The target is an ACT domain-containing protein from Actinomycetota.

Target sequence: MPVQQLTVFLENQTGRLAEVTRILKEADINLKGFSTTEARDYGILRLIVSNTETARMKLKEAGFTTHIADAICIKVEDKPGELYKILELLAGEKINIDYIYVIADTRLVLSVSDIEKTESILKKNGAALC

Starting binder sequence: SEEEKKRRIIEVLKEFKEKAAKSGNERSLRAISVALMLALEYPFDAEDLFRIVRYFVKRNPDEIMKELLRRVREIARQ

Backbone model:
């Protein structure tokens, strides 16, 4: 099954990331992983959390612009070539990966255009879905 | 619908990108181009896009940007 990713638009960057983590802490929400993309005037924060809808609500109440999207989470064994095998498989099936990032415990979060097809390919080829 | 609202906001962003380009307003052109990219590449809905445009207008409050915000606000509130 896909995981929910919370996407947060970060204004101006100063102190805003710390504020996000404080809100999560106060809501007793575990941060399982994140990724940031930074530009001159803004940033994008992607979060995997223990309670996505509550996190979205709390952040929106605090004035953050947020949206929930589905993503794929896989566990990749910590051995040479394991990530390459996954990426080569998806490339061979013509799956476009919009972005990918690492979270805790050697897990990868992937954003793809066709989640159901990608999950089917991964399961058929023995990948561990989170 | 939210999809129709988002589509209309994208159309307005394209319109204002052209306006900024024609007037040589490079600062506004850059801001509008970023807003358009965010609308096309991210799953933000109409209300999200309104908030994003409001932020860029706050940073660059010239007349083309203010008018853009008025147009986007109107769509998002429908």
């Amino acid at each position: 099954m896909p995981v929910q990713q919370l996407t947060v638009f970060l204004e101006n960057q100063t102190g805003r990331l710390a504020e996000v983590t404080r809100i999560l802490k106060e809501a007793d929400i575990n941060l399982k992983g994140f990724s940031t993309t930074e530009a001159r005037d803004y940033g994008i924060l992607r979060l995997i959390v223990s309670n996505t809808e509550t996190a979205r609500m709390k952040l929106k109440e605090a004035g953050f612009t947020t949206h929930i999207a589905d993503a794929i989470c896989i566990k990749v064994e910590d051995k040479p070539g394991e990530l390459y095998k996954i990426l080569e498989l998806l490339a061979g099936e013509k799956i476009n990966i919009d972005y990918i990032y690492v979270i805790a415990d050697t897990r990868l979060v992937l954003s793809v255009s066709d989640i159901e097809k990608t999950e089917s390919i991964l399961k058929k080829n023995g990948a561990a879905l989170c | 619908s939210e999809e129709e609202k988002k589509r209309r906001i994208i159309e307005v962003l394209k319109e204002f990108k052209e306006k900024a380009a024609k007037s040589g307003n490079e600062r506004s052109l850059r801001a509008i181009s970023v807003a358009l990219m965010l609308a096309l590449e991210y799953p933000f809905d109409a209300e999200d896009l309104f908030r994003i445009v409001r932020y860029f207008v706050k940073r660059n409050p010239d007349e083309i940007m203010k008018e853009l915000l008025r147009r986007v606000r109107e769509i998002a509130r429908q």

All structures and outcomes described here are computed predictions, unverified by experiment.

The first trial is Arg30Met + Phe44Leu. The binder's Arg30, in helix 2, lies near the like charge of target Arg40, while its loop residue Phe44 rests against target Thr7, Ile44 and Thr65. With these substitutions, the binder is predicted to bind much more loosely. No reliable complex emerges. Removing a charge repulsion should help in principle, so the lost aromatic ring is the likelier cause, although the pair cannot be separated. The starting design remains the current lead.

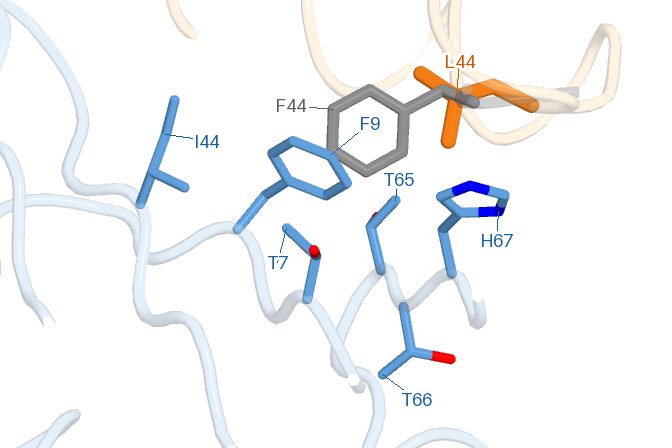
Phe44Leu near target Thr7, Phe9, Ile44 and Thr65 to His67, with the old side chain in gray, the new one in orange and target residues in blue. In every panel, a dashed line is a polar contact in that particular model; a bond that most other predictions lack is treated as absent in the text.

Trial 2 turns to the neighboring loop position, where the binder's Pro43 lies against target His67 and forms a backbone hydrogen bond to it. Consider Pro43Gly, which is predicted to improve binding. Gly43 keeps the hydrogen bond. The binder's Tyr42 now also reaches target Thr7, and its Phe44 gains contact with target Thr66 and His67. Exchanging rigid proline for flexible glycine probably lets the loop settle its aromatic rings more closely onto the target's strands. This variant becomes the current lead.

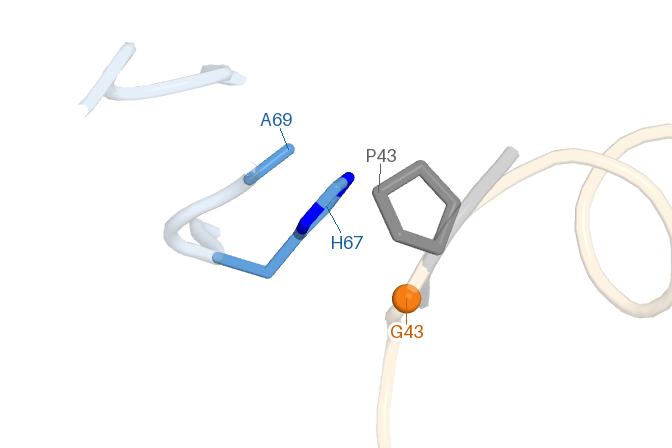
Pro43Gly beside target His67 and Ala69.

Trial 3 is Gly43Val + Phe44Tyr. Gly43 provides the backbone bond to target His67, and Phe44 sits against target Phe9, Thr65, Thr66 and His67. When introduced into this binder, the pair is expected to impair binding severely. The binder's position on the target becomes uncertain. Branched valine may restrict the loop, or the tyrosine hydroxyl may fit poorly in a snug site.

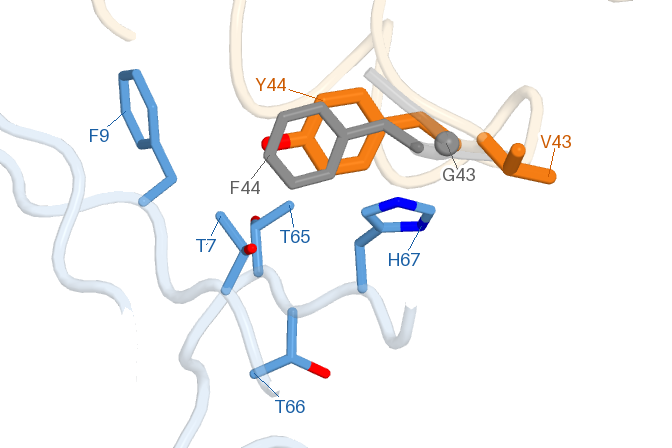
Gly43Val + Phe44Tyr with target Thr7, Phe9 and Thr65 to His67.

Trial 4, Arg51Glu + Tyr55Val, alters helix 3. The binder's Arg51 only grazes target Lys60 and Gly63 to Thr65. Its Tyr55 lies against target Phe9 and Glu11 and hydrogen-bonds to the backbones of target Asn12 and Asp41. The variant is predicted to hold the target far more weakly. No dependable binding mode is found. Valine has neither tyrosine's reach nor its hydroxyl, which plausibly explains the loss, though the charge reversal may contribute.

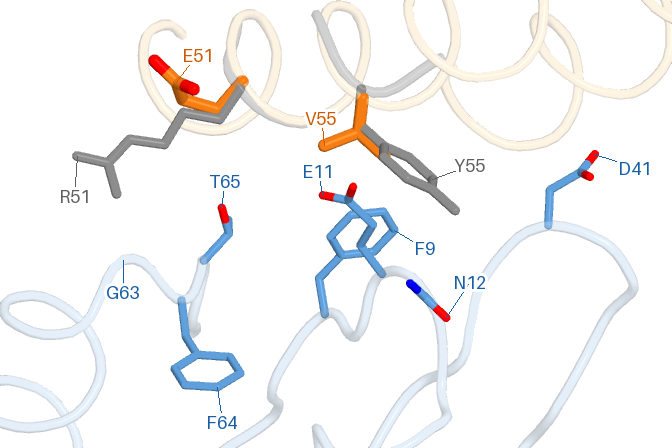
Arg51Glu + Tyr55Val with target Phe9, Glu11, Asn12, Asp41 and Gly63 to Thr65.

In trial 5, consider Phe56Leu, at a helix 3 position that makes only glancing contact with target Phe9, Asp41 and Tyr42. It is predicted to worsen binding greatly. The complex cannot be modelled reliably. Such light contacts do not explain so large an effect; perhaps the ring supports neighboring interface residues or the binder's own fold.

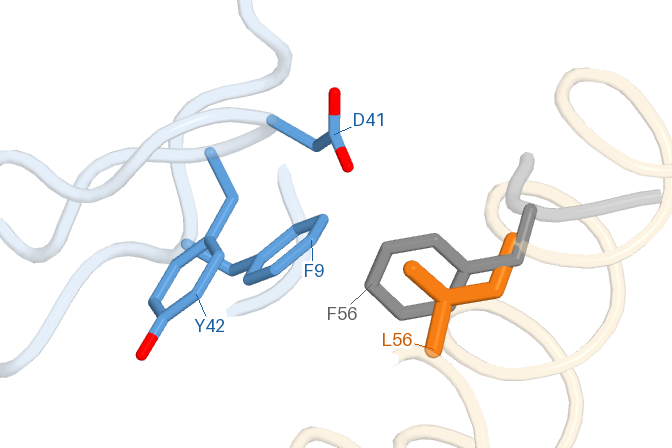
Phe56Leu near target Phe9, Asp41 and Tyr42.

Trial 6 is Val34Ile + Tyr42Met. The binder's Val34, in helix 2, touches target Tyr42. The binder's own Tyr42, in the loop, rests on target Thr7 and Ile44 and hydrogen-bonds to target Arg46. Introduced together, the substitutions impair predicted binding. Ile34 still meets target Tyr42, but Met42 retains only the contact with target Ile44. Target Phe9 also loses the binder's Phe44 and gains its Phe56. The missing ring and hydrogen bond are a reasonable explanation, although extra bulk at position 34 could share the blame.

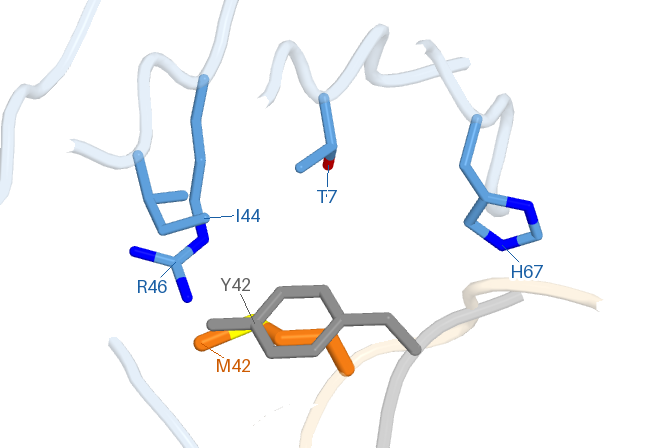
Tyr42Met with target Thr7, Ile44, Arg46 and His67.

Trial 7 makes the single substitution Ile52Tyr in helix 3, where the binder's isoleucine nestles against target Phe9 and Thr65. The resulting binder is computed to bind much more loosely. It has no well-defined placement on the target. A compact hydrophobic side chain appears to suit this space, which a long ring with a polar tip probably overfills.

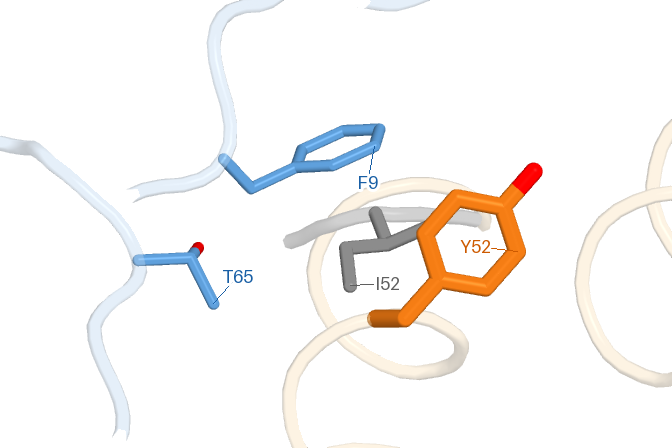
Ile52Tyr between target Phe9 and Thr65.

For trial 8, consider Val34Ala + Lys66Glu. The binder's Val34 leans on target Tyr42, whereas its Lys66, in helix 4, has no lasting contact with the target. The pair is expected to improve binding. Ala34 only brushes target Tyr42, and Glu66 stays clear of the interface, so no new contact accounts for the gain. Alanine may relieve crowding or stabilize its helix, or glutamate may improve the charge balance. Both substitutions pass into the current lead.

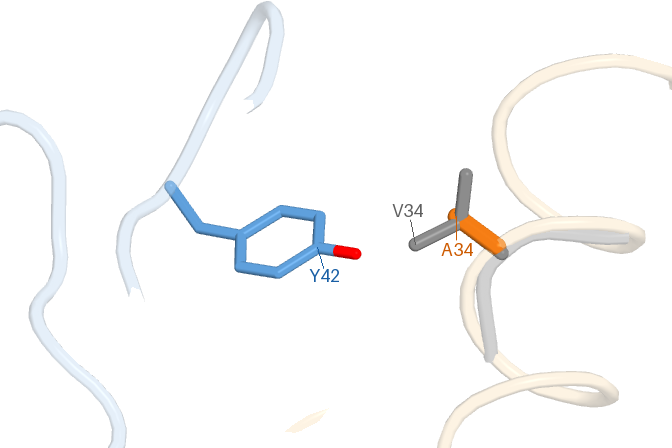
Val34Ala beside target Tyr42.

Trial 9 is Arg51Lys + Arg59Lys, both in helix 3. The binder's Arg51 skims target Lys60, Phe64 and Thr65, and its Arg59 lies against target Asp41 in a salt bridge. When introduced, the pair has no appreciable effect on predicted binding. Lys51 just reaches target Thr65, and Lys59 makes only faint contact with target Asp41. The salt bridge thus seems dispensable, at least while the positive charge remains. Neither substitution is kept from this trial.

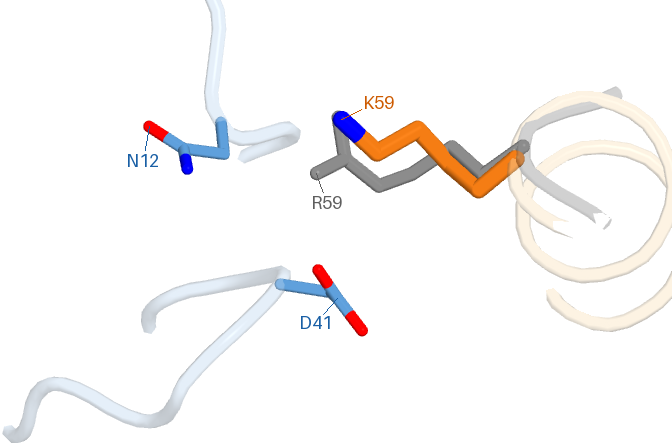
Arg59Lys near target Asn12 and Asp41.

Trial 10, Asp48Gly + Arg51Lys, pairs the same change at the peripheral Arg51 with removal of the binder's Asp48 side chain, which presses on target Thr65 from helix 3. This variant is predicted to bind more tightly. Gly48 and Lys51 each make only slight contact with target Thr65. Since Arg51Lys was part of a neutral pair in trial 9, Asp48Gly is the likelier source of the gain, though it is not tested alone. Removing the carboxylate may avoid the cost of stripping water from a charge that has no partner on the target. The current lead takes on both substitutions.

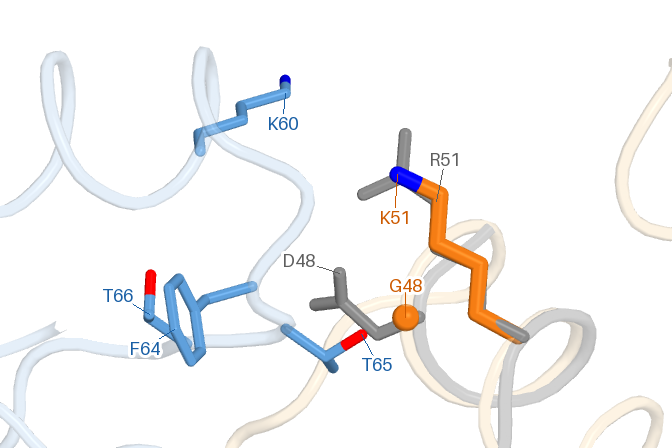
Asp48Gly + Arg51Lys with target Lys60, Phe64, Thr65 and Thr66.

In trial 11, consider Phe44Lys, which replaces the binder's ring lying against target Phe9 and Thr65 to His67. It is expected to worsen binding sharply. No trustworthy complex is obtained. This substitution isolates position 44 and shows its importance in the model: a flexible, charged chain is probably a poor replacement for a flat, nonpolar surface.

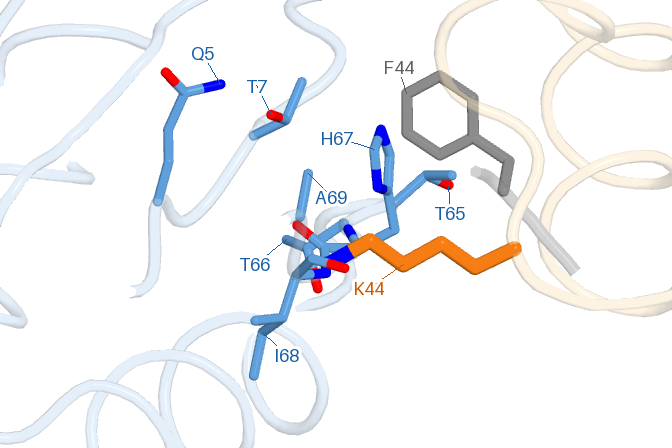
Phe44Lys, laid onto the earlier design's pose, with target Gln5, Thr7 and Thr65 to Ala69.

Trial 12 is Ala34Gln + Phe44Tyr. The binder's Ala34 is at the edge of target Tyr42, and its Phe44 occupies the site formed by target Phe9 and Thr65 to His67. Introducing the pair is predicted to impair binding heavily. The docking is again unresolved. Phe44Tyr is common to this trial and trial 3, which suggests that even an added hydroxyl is unwelcome, but each time another substitution could be responsible.

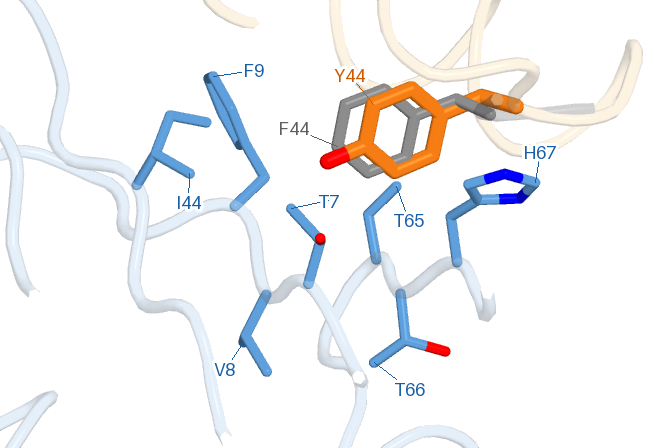
Phe44Tyr among target Thr7 to Phe9, Ile44 and Thr65 to His67.

Trial 13, Gly43Thr, adds a side chain where the binder meets target His67 through a backbone hydrogen bond alone. The variant is modelled as binding far more loosely. Yet Thr43 keeps that bond, forms another with target His67 and rests against it. The contacts therefore do not explain the outcome. As with proline and valine, the side chain may hinder a loop conformation that glycine adopts easily.

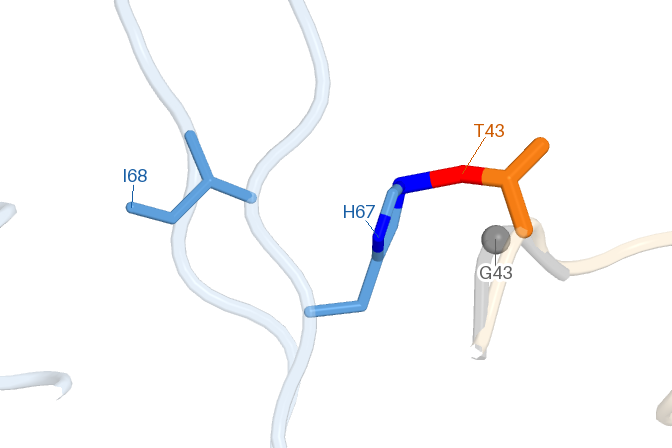
Gly43Thr beside target His67 and Ile68.

For trial 14, consider Gly43Asp + Arg59Glu, which alters both the binder's backbone link to target His67 and its salt bridge to target Asp41. The pair is expected to worsen binding greatly. No convincing arrangement of the two proteins is found. Asp43 may constrain the loop, while Glu59, unlike the lysine of trial 9, would bring a repelling charge toward target Asp41.

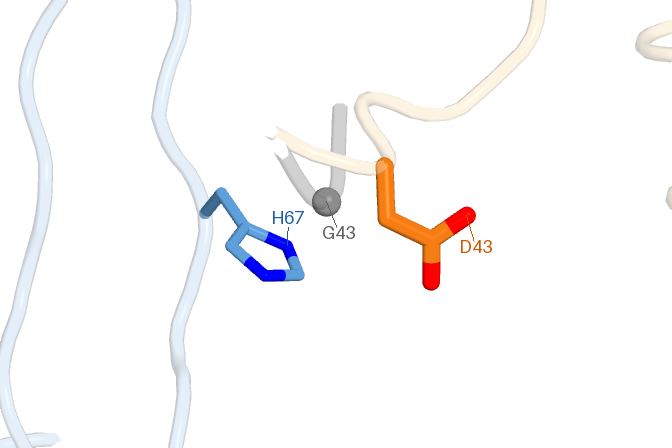
Gly43Asp beside target His67.

Trial 15 is Ala34Leu + Lys51Ile. The binder's Ala34 and Lys51 lightly touch target Tyr42 and Thr65, respectively. When introduced, these hydrophobic residues are predicted to impair binding severely. Leu34 lies against target Asp41, Ile51 grazes target Gly63 and Thr65, and the binder's Arg30 gains a salt bridge to target Asp41. Leucine beside a carboxylate is a poor match and may displace helix 2, although Ile51 cannot be excluded as the cause.

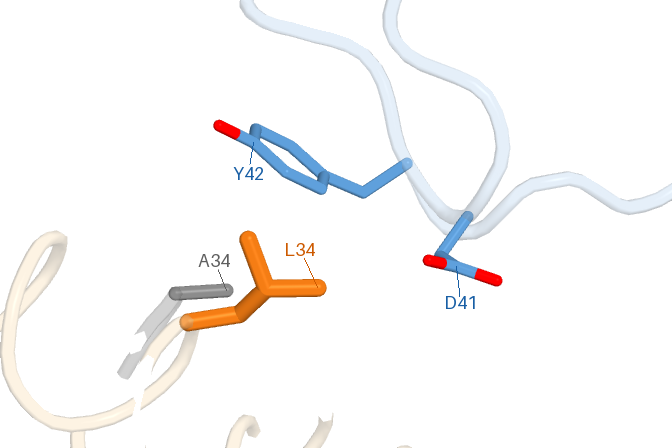
Ala34Leu near target Asp41 and Tyr42.

Trial 16, Glu47Trp + Phe56Ala, changes helix 3. The binder's Glu47 just reaches target Lys60, and in the current lead its Phe56 rests on target Tyr42. The variant is predicted to bind much more weakly. Its placement on the target is unreliable. Losing the ring at position 56 may be sufficient, as in trial 5, though the bulky Trp47 could add to the damage.

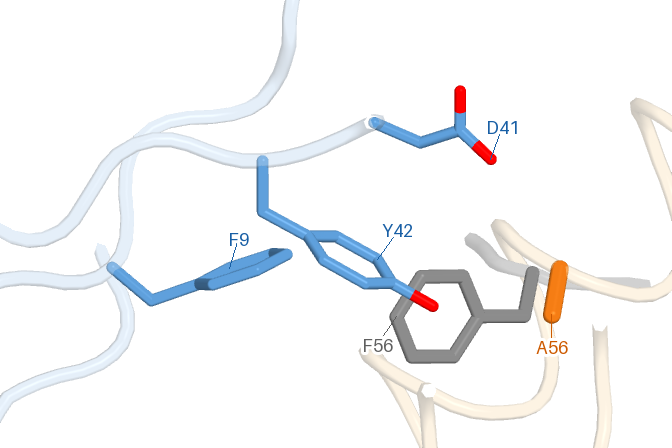
Phe56Ala near target Phe9, Asp41 and Tyr42.

In trial 17, consider Phe44Val + Lys51Leu. The binder's Phe44 spans target Phe9 and Thr65 to His67, while its Lys51 only skirts target Thr65. The pair is computed to worsen binding drastically. No credible complex results. Valine is probably too short to cover the ring's site, which agrees with the leucine of trial 1 in suggesting that hydrophobicity alone is insufficient. The effect of Leu51 is not isolated.

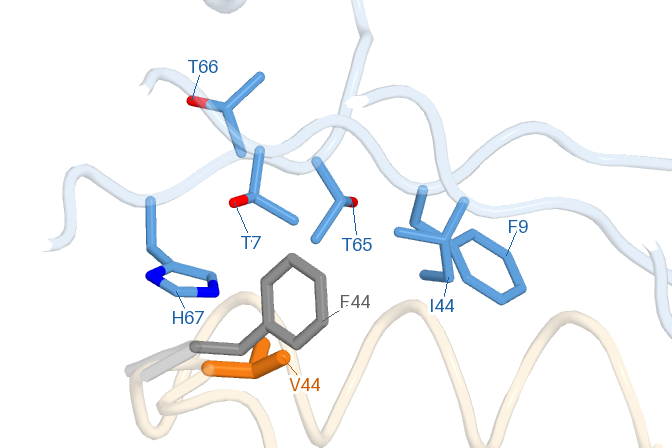
Phe44Val, laid onto the earlier design's pose, with target Thr7, Phe9, Ile44 and Thr65 to His67.

The best design overall is that of trial 10, carrying Val34Ala + Pro43Gly + Asp48Gly + Arg51Lys + Lys66Glu. It is predicted to bind far better than the starting design, and its interface is modelled with confidence.

Final binder sequence: SEEEKKRRIIEVLKEFKEKAAKSGNERSLRAISAALMLALEYGFDAEGLFKIVRYFVKRNPDEIMEELLRRVREIARQ

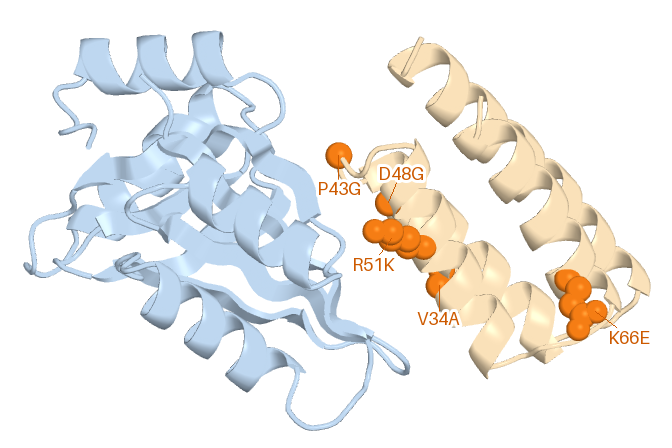
The final complex, with the target in pale blue, the binder in pale orange and the side chains that differ from the start as orange spheres.

Against this target, the predictions favor aromatic and compact hydrophobic side chains spread over the strand surface around target Phe9. In the binder's loop, they favor Tyr42 to cover target Thr7, Ile44 and His67 and hydrogen-bond to target Arg46, Gly43 to bond to target His67 through the backbone, and Phe44 to lie against target Phe9 and Thr65 to His67. In helix 3, they favor Ile52 against target Phe9 and Thr65, Tyr55 reaching the backbones of target Asn12 and Asp41, and Phe56 against target Tyr42. The binder's Leu38 also touches target Phe9 and Tyr42 but is never varied.

At the binder's margins, the predictions lean toward small residues at positions 34 and 48 and a positive charge at position 59, facing target Asp41, though this evidence comes from paired substitutions. They disfavor a side chain at position 43, replacement of the interface's aromatic rings, a large ring at position 52 and, less certainly, bulk at position 34 or an acid at position 59. Leaving room for the existing rings to settle appears to serve predicted binding better than adding contacts around them.